# Reading an antibody interface on an anti-anti-sigma factor

The target is an anti-anti-sigma factor from a Gallionellaceae bacterium, possibly just one domain of it: MSAAFARMHRQNEMPFNLQETHMSIHTQLQDDKARITVSERFDSSLYQHFKRAYAPLLDKHAVRHIEVDVSQVDYLDSAALGMLVLLNESAKNANKSMSLISIPGPVANVLKIANVDKLFSINLPSGVKLNLRDQ

The starting binder is an antibody Fv: VH: EVQLVESGGGLVQPGGSLRLSCAASGYTFTSSRMNWVRQAPGKGLEWVGWINPGTGETTYAADFKRRFTFSLDTSKSTAYLQMNSLRAEDTAVYYCAKEGKIGNIPLKGLGVWGQGTLVTVSS VL: DIQMTQSPSSLSASVGDRVTITCSASQDIIGLLNWYQQKPGKAPKVLIYFIKILQSGVPSRFSGSGSGTDFTLTISSLQPEDFATYYCQQGASLRYTFGQGTKVEIK

Predicted structure:
């Protein structure tokens, strides 16, 4: 494998198998979108892993949009809200957009009460807009 | 509506003690942390600490840990700040402030404030 | 403890001006950055939670931004009622800290 290929591989992706011992965070790249999936608990203990997931994406020219999928999260706290707002600000500074993927339930209710849907789009896993006001 | 009313301020001599009260109403007293913040005349805000009325847990700013003690009377929805070994530099308006919440998630910020009570430490 | 440093310490402005206040944290605060307004003789009131989320009833001319350790409060068109002192505060640590304040005065 050439040095250019190895450099591109190192710059564009984390080593998959080294980062996947617990599946609380998973990153997928497709076309101009990156999806970060968070499962179970989204709290301050996850911050280092979450930052490690998104920080390289901010430097990738091919990435135009970052999706954070919280549809599999069953607990979300104040640090998670801070992380989401911080990522949105960082993406905007890098000329990228951000959205959330969620489902109806306690996490979506927190997002509604926090007016997070006024900062970025919130969609169902299907891609259809999640209407928080119909709940 | 949520209301916080401080009382117990007044004039004390250096080395003296004073207990401040914060009477809370309009919300479930045990659901949010109660903070104390002071402001010396013409100066900025200085965080003193918080108490969690639901758990009894306390956290103090380092400068106050030895001389200031938080306590509660949950039956009266009231928080107390006991101040001992008072010094001239403790002269300030003392506020209590309820931590804000979104649902059950603490905002780590001070959503509702009382109007404050003045403590003057002077010989 | 996490130090919060505001700049400037004071400024003079006219009604209608765009006002920008900055706040720097001594370490990463995970977006747990709040802003308060205090008028003379009054208790402070919260304006913004989490860098950017406006408290209910706060006019839309107030906005927040920031990333890393550097944060900004902006008033897009200063009004007479906005002459006050503004404080940032971090909630990332168990021990909260305030910036030293920025006084906005009428020119």
């Amino acid at each position: 494998m050439s040095a250019a290929f190895a450099r591109m591989h190192r710059q564009n992706e984390m080593p998959f198998n080294l980062q996947e011992t617990h599946m609380s965070i998973h990153t997928q790249l497709q076309d101009d979108k990156a999806r970060i999936t968070v499962s179970e608990r989204f709290d301050s203990s996850l911050y280092q892993h979450f930052k490690r997931a998104y920080a390289p994406l901010l430097d990738k020219h091919a990435v135009r949009h970052i999706e954070v999928d919280v549809s599999q999260v069953d607990y979300l706290d104040s640090a998670a809200l801070g992380m989401l707002v911080l990522l949105n600000e960082s993406a905007k500074n890098a000329n990228k957009s951000m959205s959330l993927i969620s489902i109806p339930g306690p996490v979506a209710n927190v997002l509604k009460i926090a007016n997070v849907d006024k900062l970025f789009s919130i969609n169902l896993p299907s891609g259809v807009k999640l209407n928080l006001r119909d709940q | 509506e949520v209301q916080l009313v401080e009382s117990g301020g007044g004039l004390v001599q250096p080395g003296g003690s004073l207990r401040l009260s914060c009477a809370a109403s309009g919300y479930t007293f045990t659901s949010s942390r109660m903070n104390w913040v002071r402001q010396a005349p013409g100066k900025g805000l200085e965080w003193v600490g918080w108490i969690n009325p639901g758990t009894g847990e306390t956290t103090y700013a380092a400068d106050f840990k030895r001389r200031f003690t938080f306590s509660l009377d949950t039956s009266k929805s009231t928080a107390y700040l006991q101040m001992n070994s008072l010094r001239a530099e403790d002269t300030a308006v003392y506020y209590c402030a309820k931590e804000g919440k979104i649902g059950n998630i603490p905002l780590k910020g001070l959503g509702v404030w009382g109007q404050g009570t003045l403590v003057t430490v002077s010989s | 403890d996490i130090q919060m440093t505001q700049s400037p310490s004071s400024l003079s402005a006219s009604v209608g001006d765009r006002v920008t206040i900055t706040c720097s944290a001594s370490q990463d605060i995970i977006g747990l950055l709040n802003w308060y307004q205090q008028k003379p003789g009054k208790a402070p009131k919260v304006l913004i939670y989490f860098i950017k989320i406006l408290q209910s009833g706060v006019p839309s001319r107030f906005s927040g931004s920031g990333s890393g350790t550097d944060f900004t409060l902006t008033i897009s068109s200063l009004q007479p009622e906005d002459f006050a002192t503004y404080y940032c505060q971090q909630g990332a640590s168990l021990r909260y800290t305030f910036g030293q304040g920025t006084k906005v005065e009428i020119k």

The site centres on the target's helical stretch from S78 to E89, flanked by Y47 and K51 on one side and V110, I113 and A114 on the other. Binder residues carry H: or L: for the heavy or light chain, and target residues have no prefix. Numbering runs sequentially along each chain, without an antibody numbering scheme.

Every structure here is a model, and every effect on binding is a prediction drawn from such models, not a measurement. Each round tests one mutation against the current lead, the best design so far.

## CDR-L1 and CDR-L2 on the helical face

What happens when L:L32M swaps leucine for methionine in CDR-L1? The variant is predicted to bind more tightly and becomes the current lead. Both side chains rest against S78 and A79, but unbranched methionine may fit these small residues more closely. Nearby, L:F50 gains contact with G82, while L:I53 leaves V85 and L:S67 loses its hydrogen bond to N93.

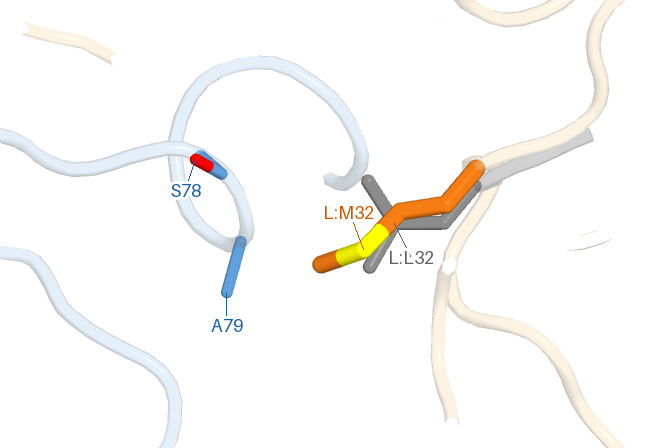
L:L32M beside S78 and A79, with the old side chain gray, the new one orange and target residues blue. These views use one predicted model apiece and draw its polar contacts as dashes; the description keeps to bonds found in a majority of the models.

How does the design take L:F50Q, a polar side chain in CDR-L2? It is predicted to bind far more weakly. Phenylalanine covers S78, L81 and G82, whereas glutamine keeps only S78, adding a hydrogen bond to its backbone. That bond seems poor compensation for the lost nonpolar cover. H:K108 and L:M32 also slip off S78, and the L:G66 backbone bond to E89 disappears.

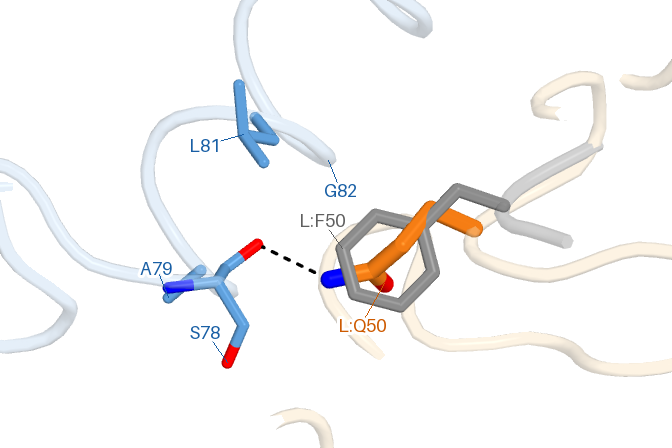
L:F50Q with S78, A79, L81 and G82.

What about L:I53W, further along the same loop? Much weaker binding is predicted. In the current lead, isoleucine lies against L81 and A114. With tryptophan, the model finds no reliable placement for the antibody, so the new contacts are unknown. The large, rigid ring may simply not fit there.

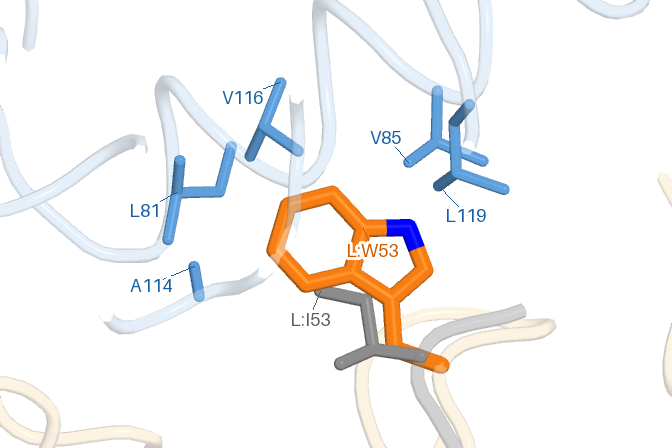
L:I53W with L81, V85, A114, V116 and L119.

Does L:F50W, which exchanges one aromatic for another, change the picture? This variant is also predicted to bind far more weakly, and how it would dock is uncertain. Together with the glutamine result, this suggests that the patch at S78, L81 and G82 suits a nonpolar ring of phenylalanine's size, with little room for more.

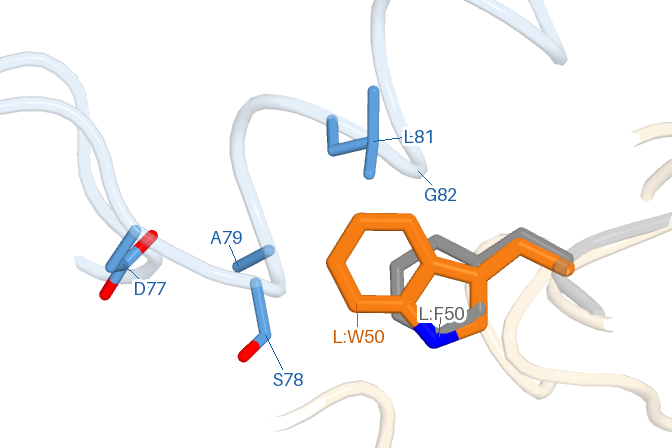
L:F50W laid onto the earlier design's pose, with D77, S78, A79, L81 and G82.

What follows when L:G31E gives a CDR-L1 glycine an acidic side chain? The prediction is for much weaker binding. Glycine only grazes G82 and L86, and the glutamate variant has no dependable pose. Light contact need not mean spare room: glycine may be what lets the loop lie so near the helix.

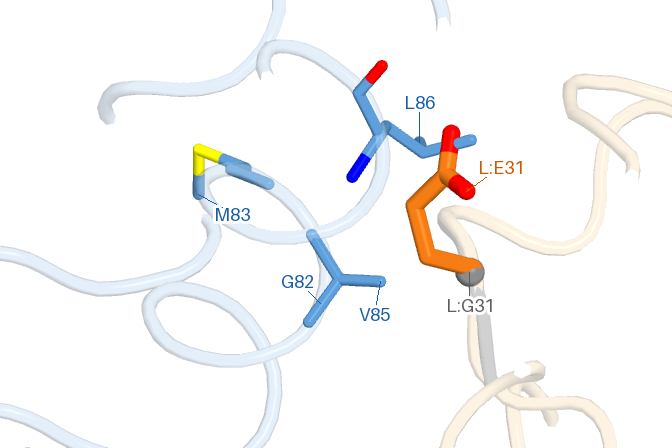
L:G31E laid onto the earlier design's pose, with G82, M83, V85 and L86.

How much does the single carbon removed by L:I51V matter? The variant is predicted to bind far more weakly. Isoleucine presses against V85 and L86, while valine only brushes V85, so reach across this hydrophobic pair appears important. The H:K108 contact with S78 and the L:G66 bond to E89 are lost too.

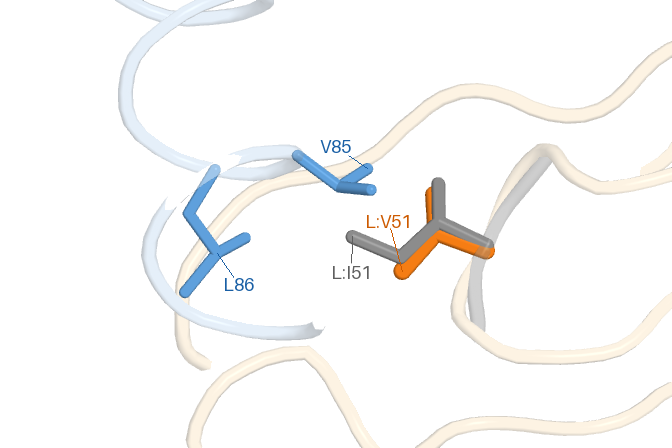
L:I51V with V85 and L86.

## CDR-H3 and the edge at Y47

Turning to the heavy chain, what does H:I105K do in CDR-H3? It is predicted to bind much more weakly. Isoleucine nestles among L76, D77, S78 and V110, but the lysine variant cannot be placed with confidence. Although D77 might look like a partner for lysine, the cost of burying a charge beside L76 and V110 probably dominates.

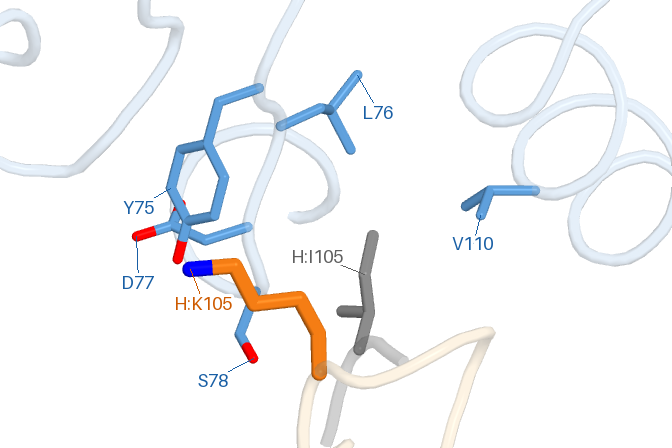
H:I105K laid onto the earlier design's pose, with Y75, L76, D77, S78 and V110.

Can the interface tell two isomers apart, as in L:I30L? Leucine is predicted to bind more weakly. Both residues lie against Y47, so the contacts do not explain the difference. Isoleucine's branch next to the backbone may suit the local shape better.

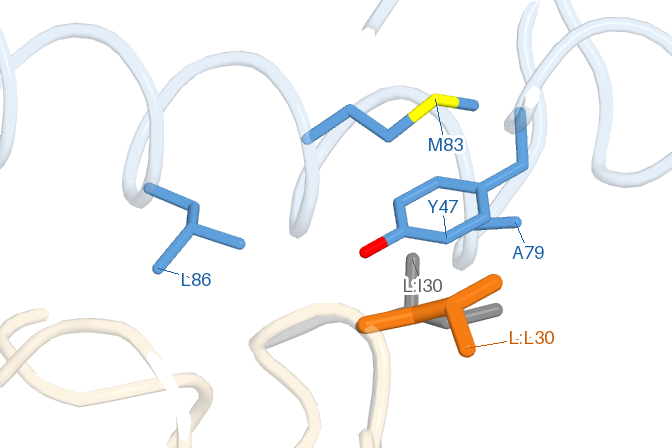
L:I30L with Y47, A79, M83 and L86.

What comes of removing a CDR-H3 charge with H:K108L? Binding is predicted to be far weaker. Lysine lies along S78, which leucine scarcely reaches, and L:I53 loses A114, although L:S67 regains its bond to N93. Lysine forms no salt bridge with the target here, so its length and flexibility may be what count.

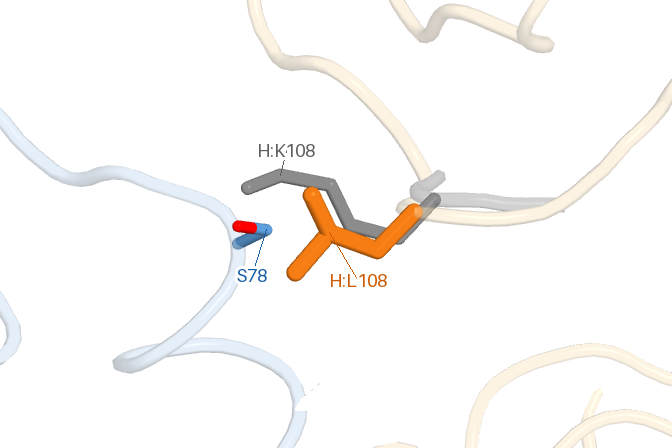
H:K108L with S78.

How does a long, basic side chain fare in L:I30R? This variant is predicted to bind much more weakly. Arginine still meets Y47, but H:K108 and L:M32 both lose S78. New contacts from L:I53 to V85 and L:S67 to N93 do not make up the difference. The antibody may be shifting to accommodate a side chain bulkier and more polar than isoleucine.

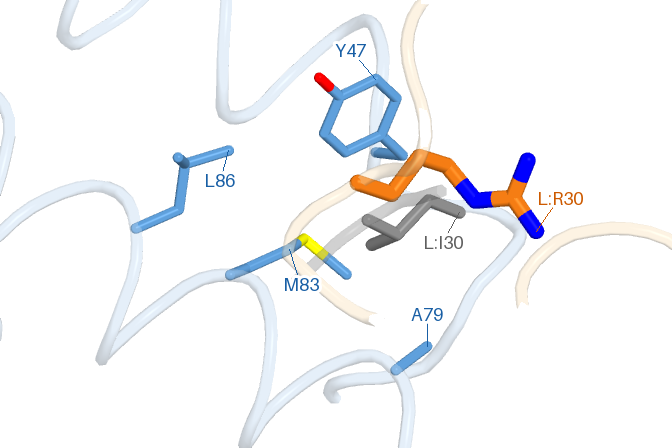
L:I30R with Y47, A79, M83 and L86.

And if L:D28R reverses a charge in CDR-L1? Far weaker binding is predicted. Aspartate sits against Y47, hydrogen-bonds to it and forms a salt bridge with K51. No trustworthy pose emerges for arginine, which would give up that bridge and probably be repelled by K51.

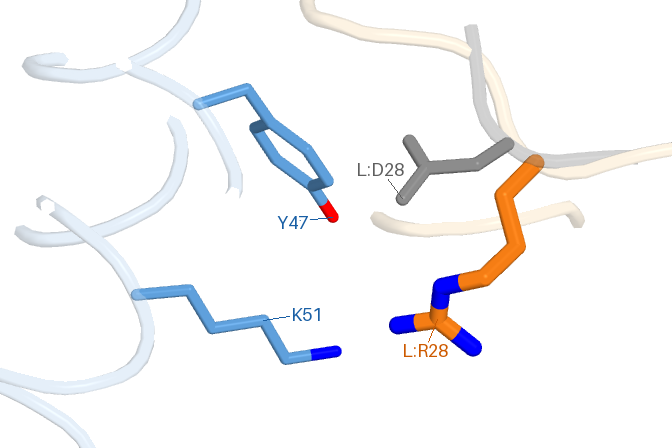
L:D28R with Y47 and K51.

## The loops around the central helix

What is the effect of L:L94D, an acidic residue in CDR-L3? The variant is predicted to bind about as tightly as the current lead, which stays in place. Neither leucine nor aspartate makes lasting contact with the target, which likely explains why so large a chemical change matters so little. Elsewhere, L:I53 trades A114 for V85.

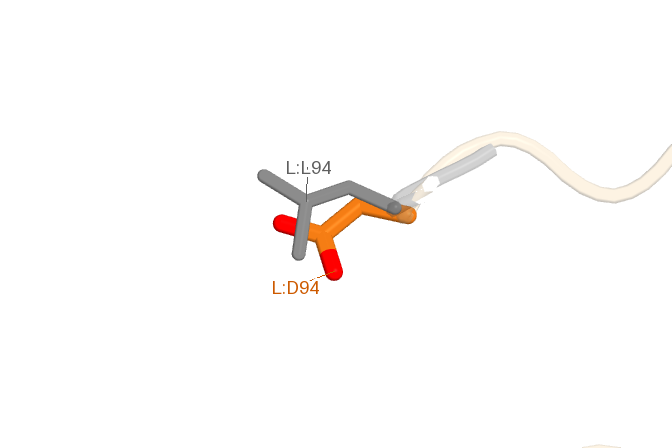
L:L94D, with no target residue close enough to be drawn.

Back in CDR-L1, how does L:M32I compare? It is predicted to bind more weakly. Isoleucine makes only glancing contact with S78 and A79, and H:K108, L:F50 and L:I53 lose S78, G82 and A114 respectively. Methionine is favored over both leucine and isoleucine, so a slender, unbranched chain appears to suit this spot.

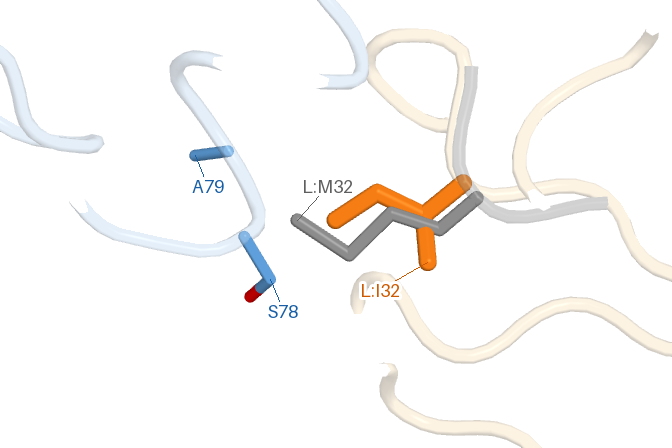
L:M32I with S78 and A79.

What does a positive charge do in L:G31K? The variant is predicted to bind far more weakly. As with glutamate, the model cannot settle on a pose once the glycine facing G82 and L86 is replaced. Since opposite charges fare alike, crowding, charge burial or the loss of glycine's backbone freedom is a likelier cause than the sign of the charge.

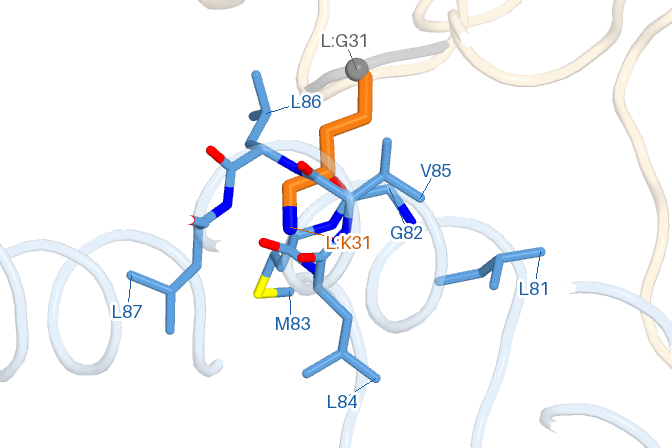
L:G31K laid onto the earlier design's pose, with the target's L81 through L87.

What happens when L:I51F brings an aromatic ring into CDR-L2? This variant is predicted to bind more tightly and takes over as the current lead, carrying L:L32M with it. Phenylalanine keeps V85 and L86 and extends to E89, where L:K52 gives up its packing but retains its salt bridge. The progression from valine through isoleucine to phenylalanine suggests that this surface rewards broader hydrophobic cover.

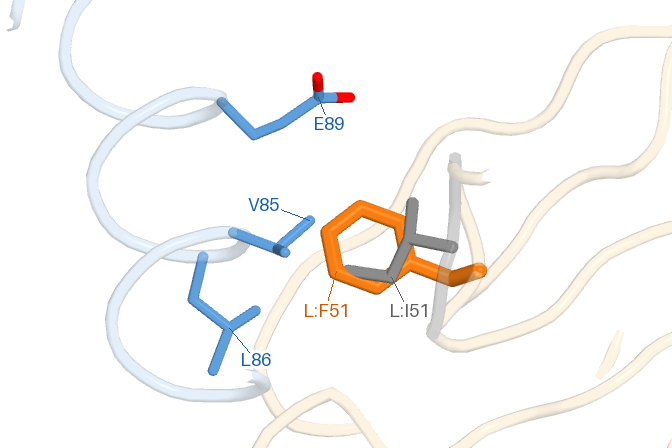
L:I51F with V85, L86 and E89.

Next door, how does the neutral side chain of L:K52N perform? Weaker binding is predicted. Lysine runs along V85 and L119 and pairs its charge with E89. Asparagine offers a hydrogen bond to E89 but neither the packing nor the salt bridge, and either loss could contribute.

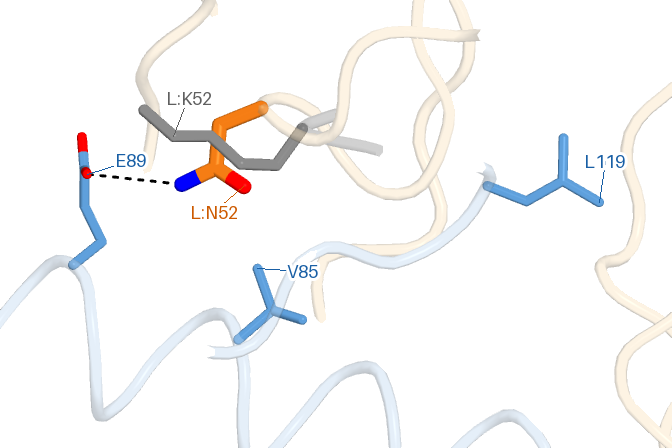
L:K52N with V85, E89 and L119.

What changes when H:P106V replaces a proline in CDR-H3? Predicted binding is essentially unchanged, and the current lead is kept. Proline's backbone hydrogen-bonds to S78, whereas valine only skims that residue, and H:K108 loses its contact there too. The contacts do not explain why these losses cost so little.

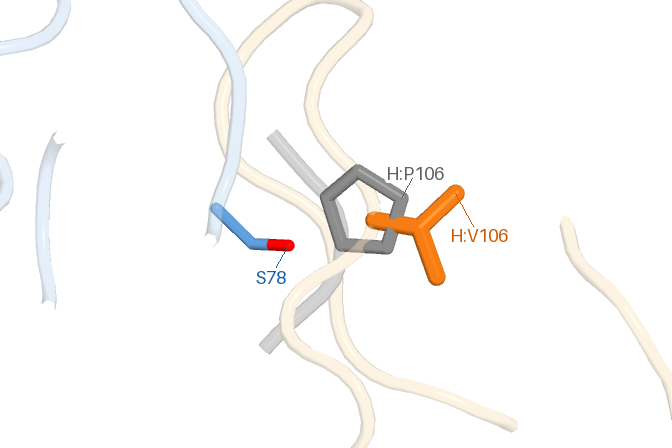
H:P106V with S78.

## The interface as a whole

The best design overall combines L:L32M and L:I51F. It is predicted to bind far more tightly than the starting antibody, and its interface is modelled with confidence.

Its sequence is: VH: EVQLVESGGGLVQPGGSLRLSCAASGYTFTSSRMNWVRQAPGKGLEWVGWINPGTGETTYAADFKRRFTFSLDTSKSTAYLQMNSLRAEDTAVYYCAKEGKIGNIPLKGLGVWGQGTLVTVSS VL: DIQMTQSPSSLSASVGDRVTITCSASQDIIGMLNWYQQKPGKAPKVLIYFFKILQSGVPSRFSGSGSGTDFTLTISSLQPEDFATYYCQQGASLRYTFGQGTKVEIK

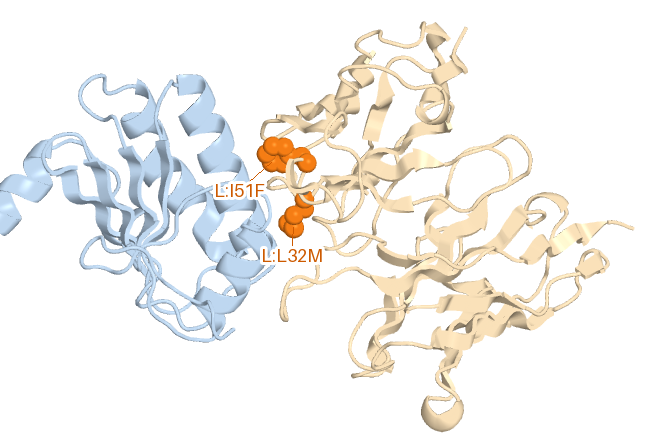
The whole final complex, with the target pale blue, the binder pale orange and the side chains that differ from the start as orange spheres.

The predictions favor close, mostly nonpolar cover of the central helix, with size tuned at each position: flexible methionine at L:32 against S78 and A79, phenylalanine at L:50 over S78, L81 and G82, and another phenylalanine at L:51 across V85, L86 and E89. They favor keeping glycine at L:31 and isoleucine at L:30, L:53 and H:105. H:I102 also covers V110, I113 and A114, and the backbones of L:L54 and L:G66 bond to D117 and E89, though these positions are untested.

Around that core, the models prefer complementary charges, with L:D28 facing K51 and L:K52 facing E89, along with lysine's reach from H:108 to S78. L:94 and H:106 each tolerate the one replacement tried. What the predictions disfavor is charge at L:30, L:31 or H:105, tryptophan at L:50 or L:53, a reversed charge at L:28, and smaller or more polar side chains that leave the helix's hydrophobic surface uncovered.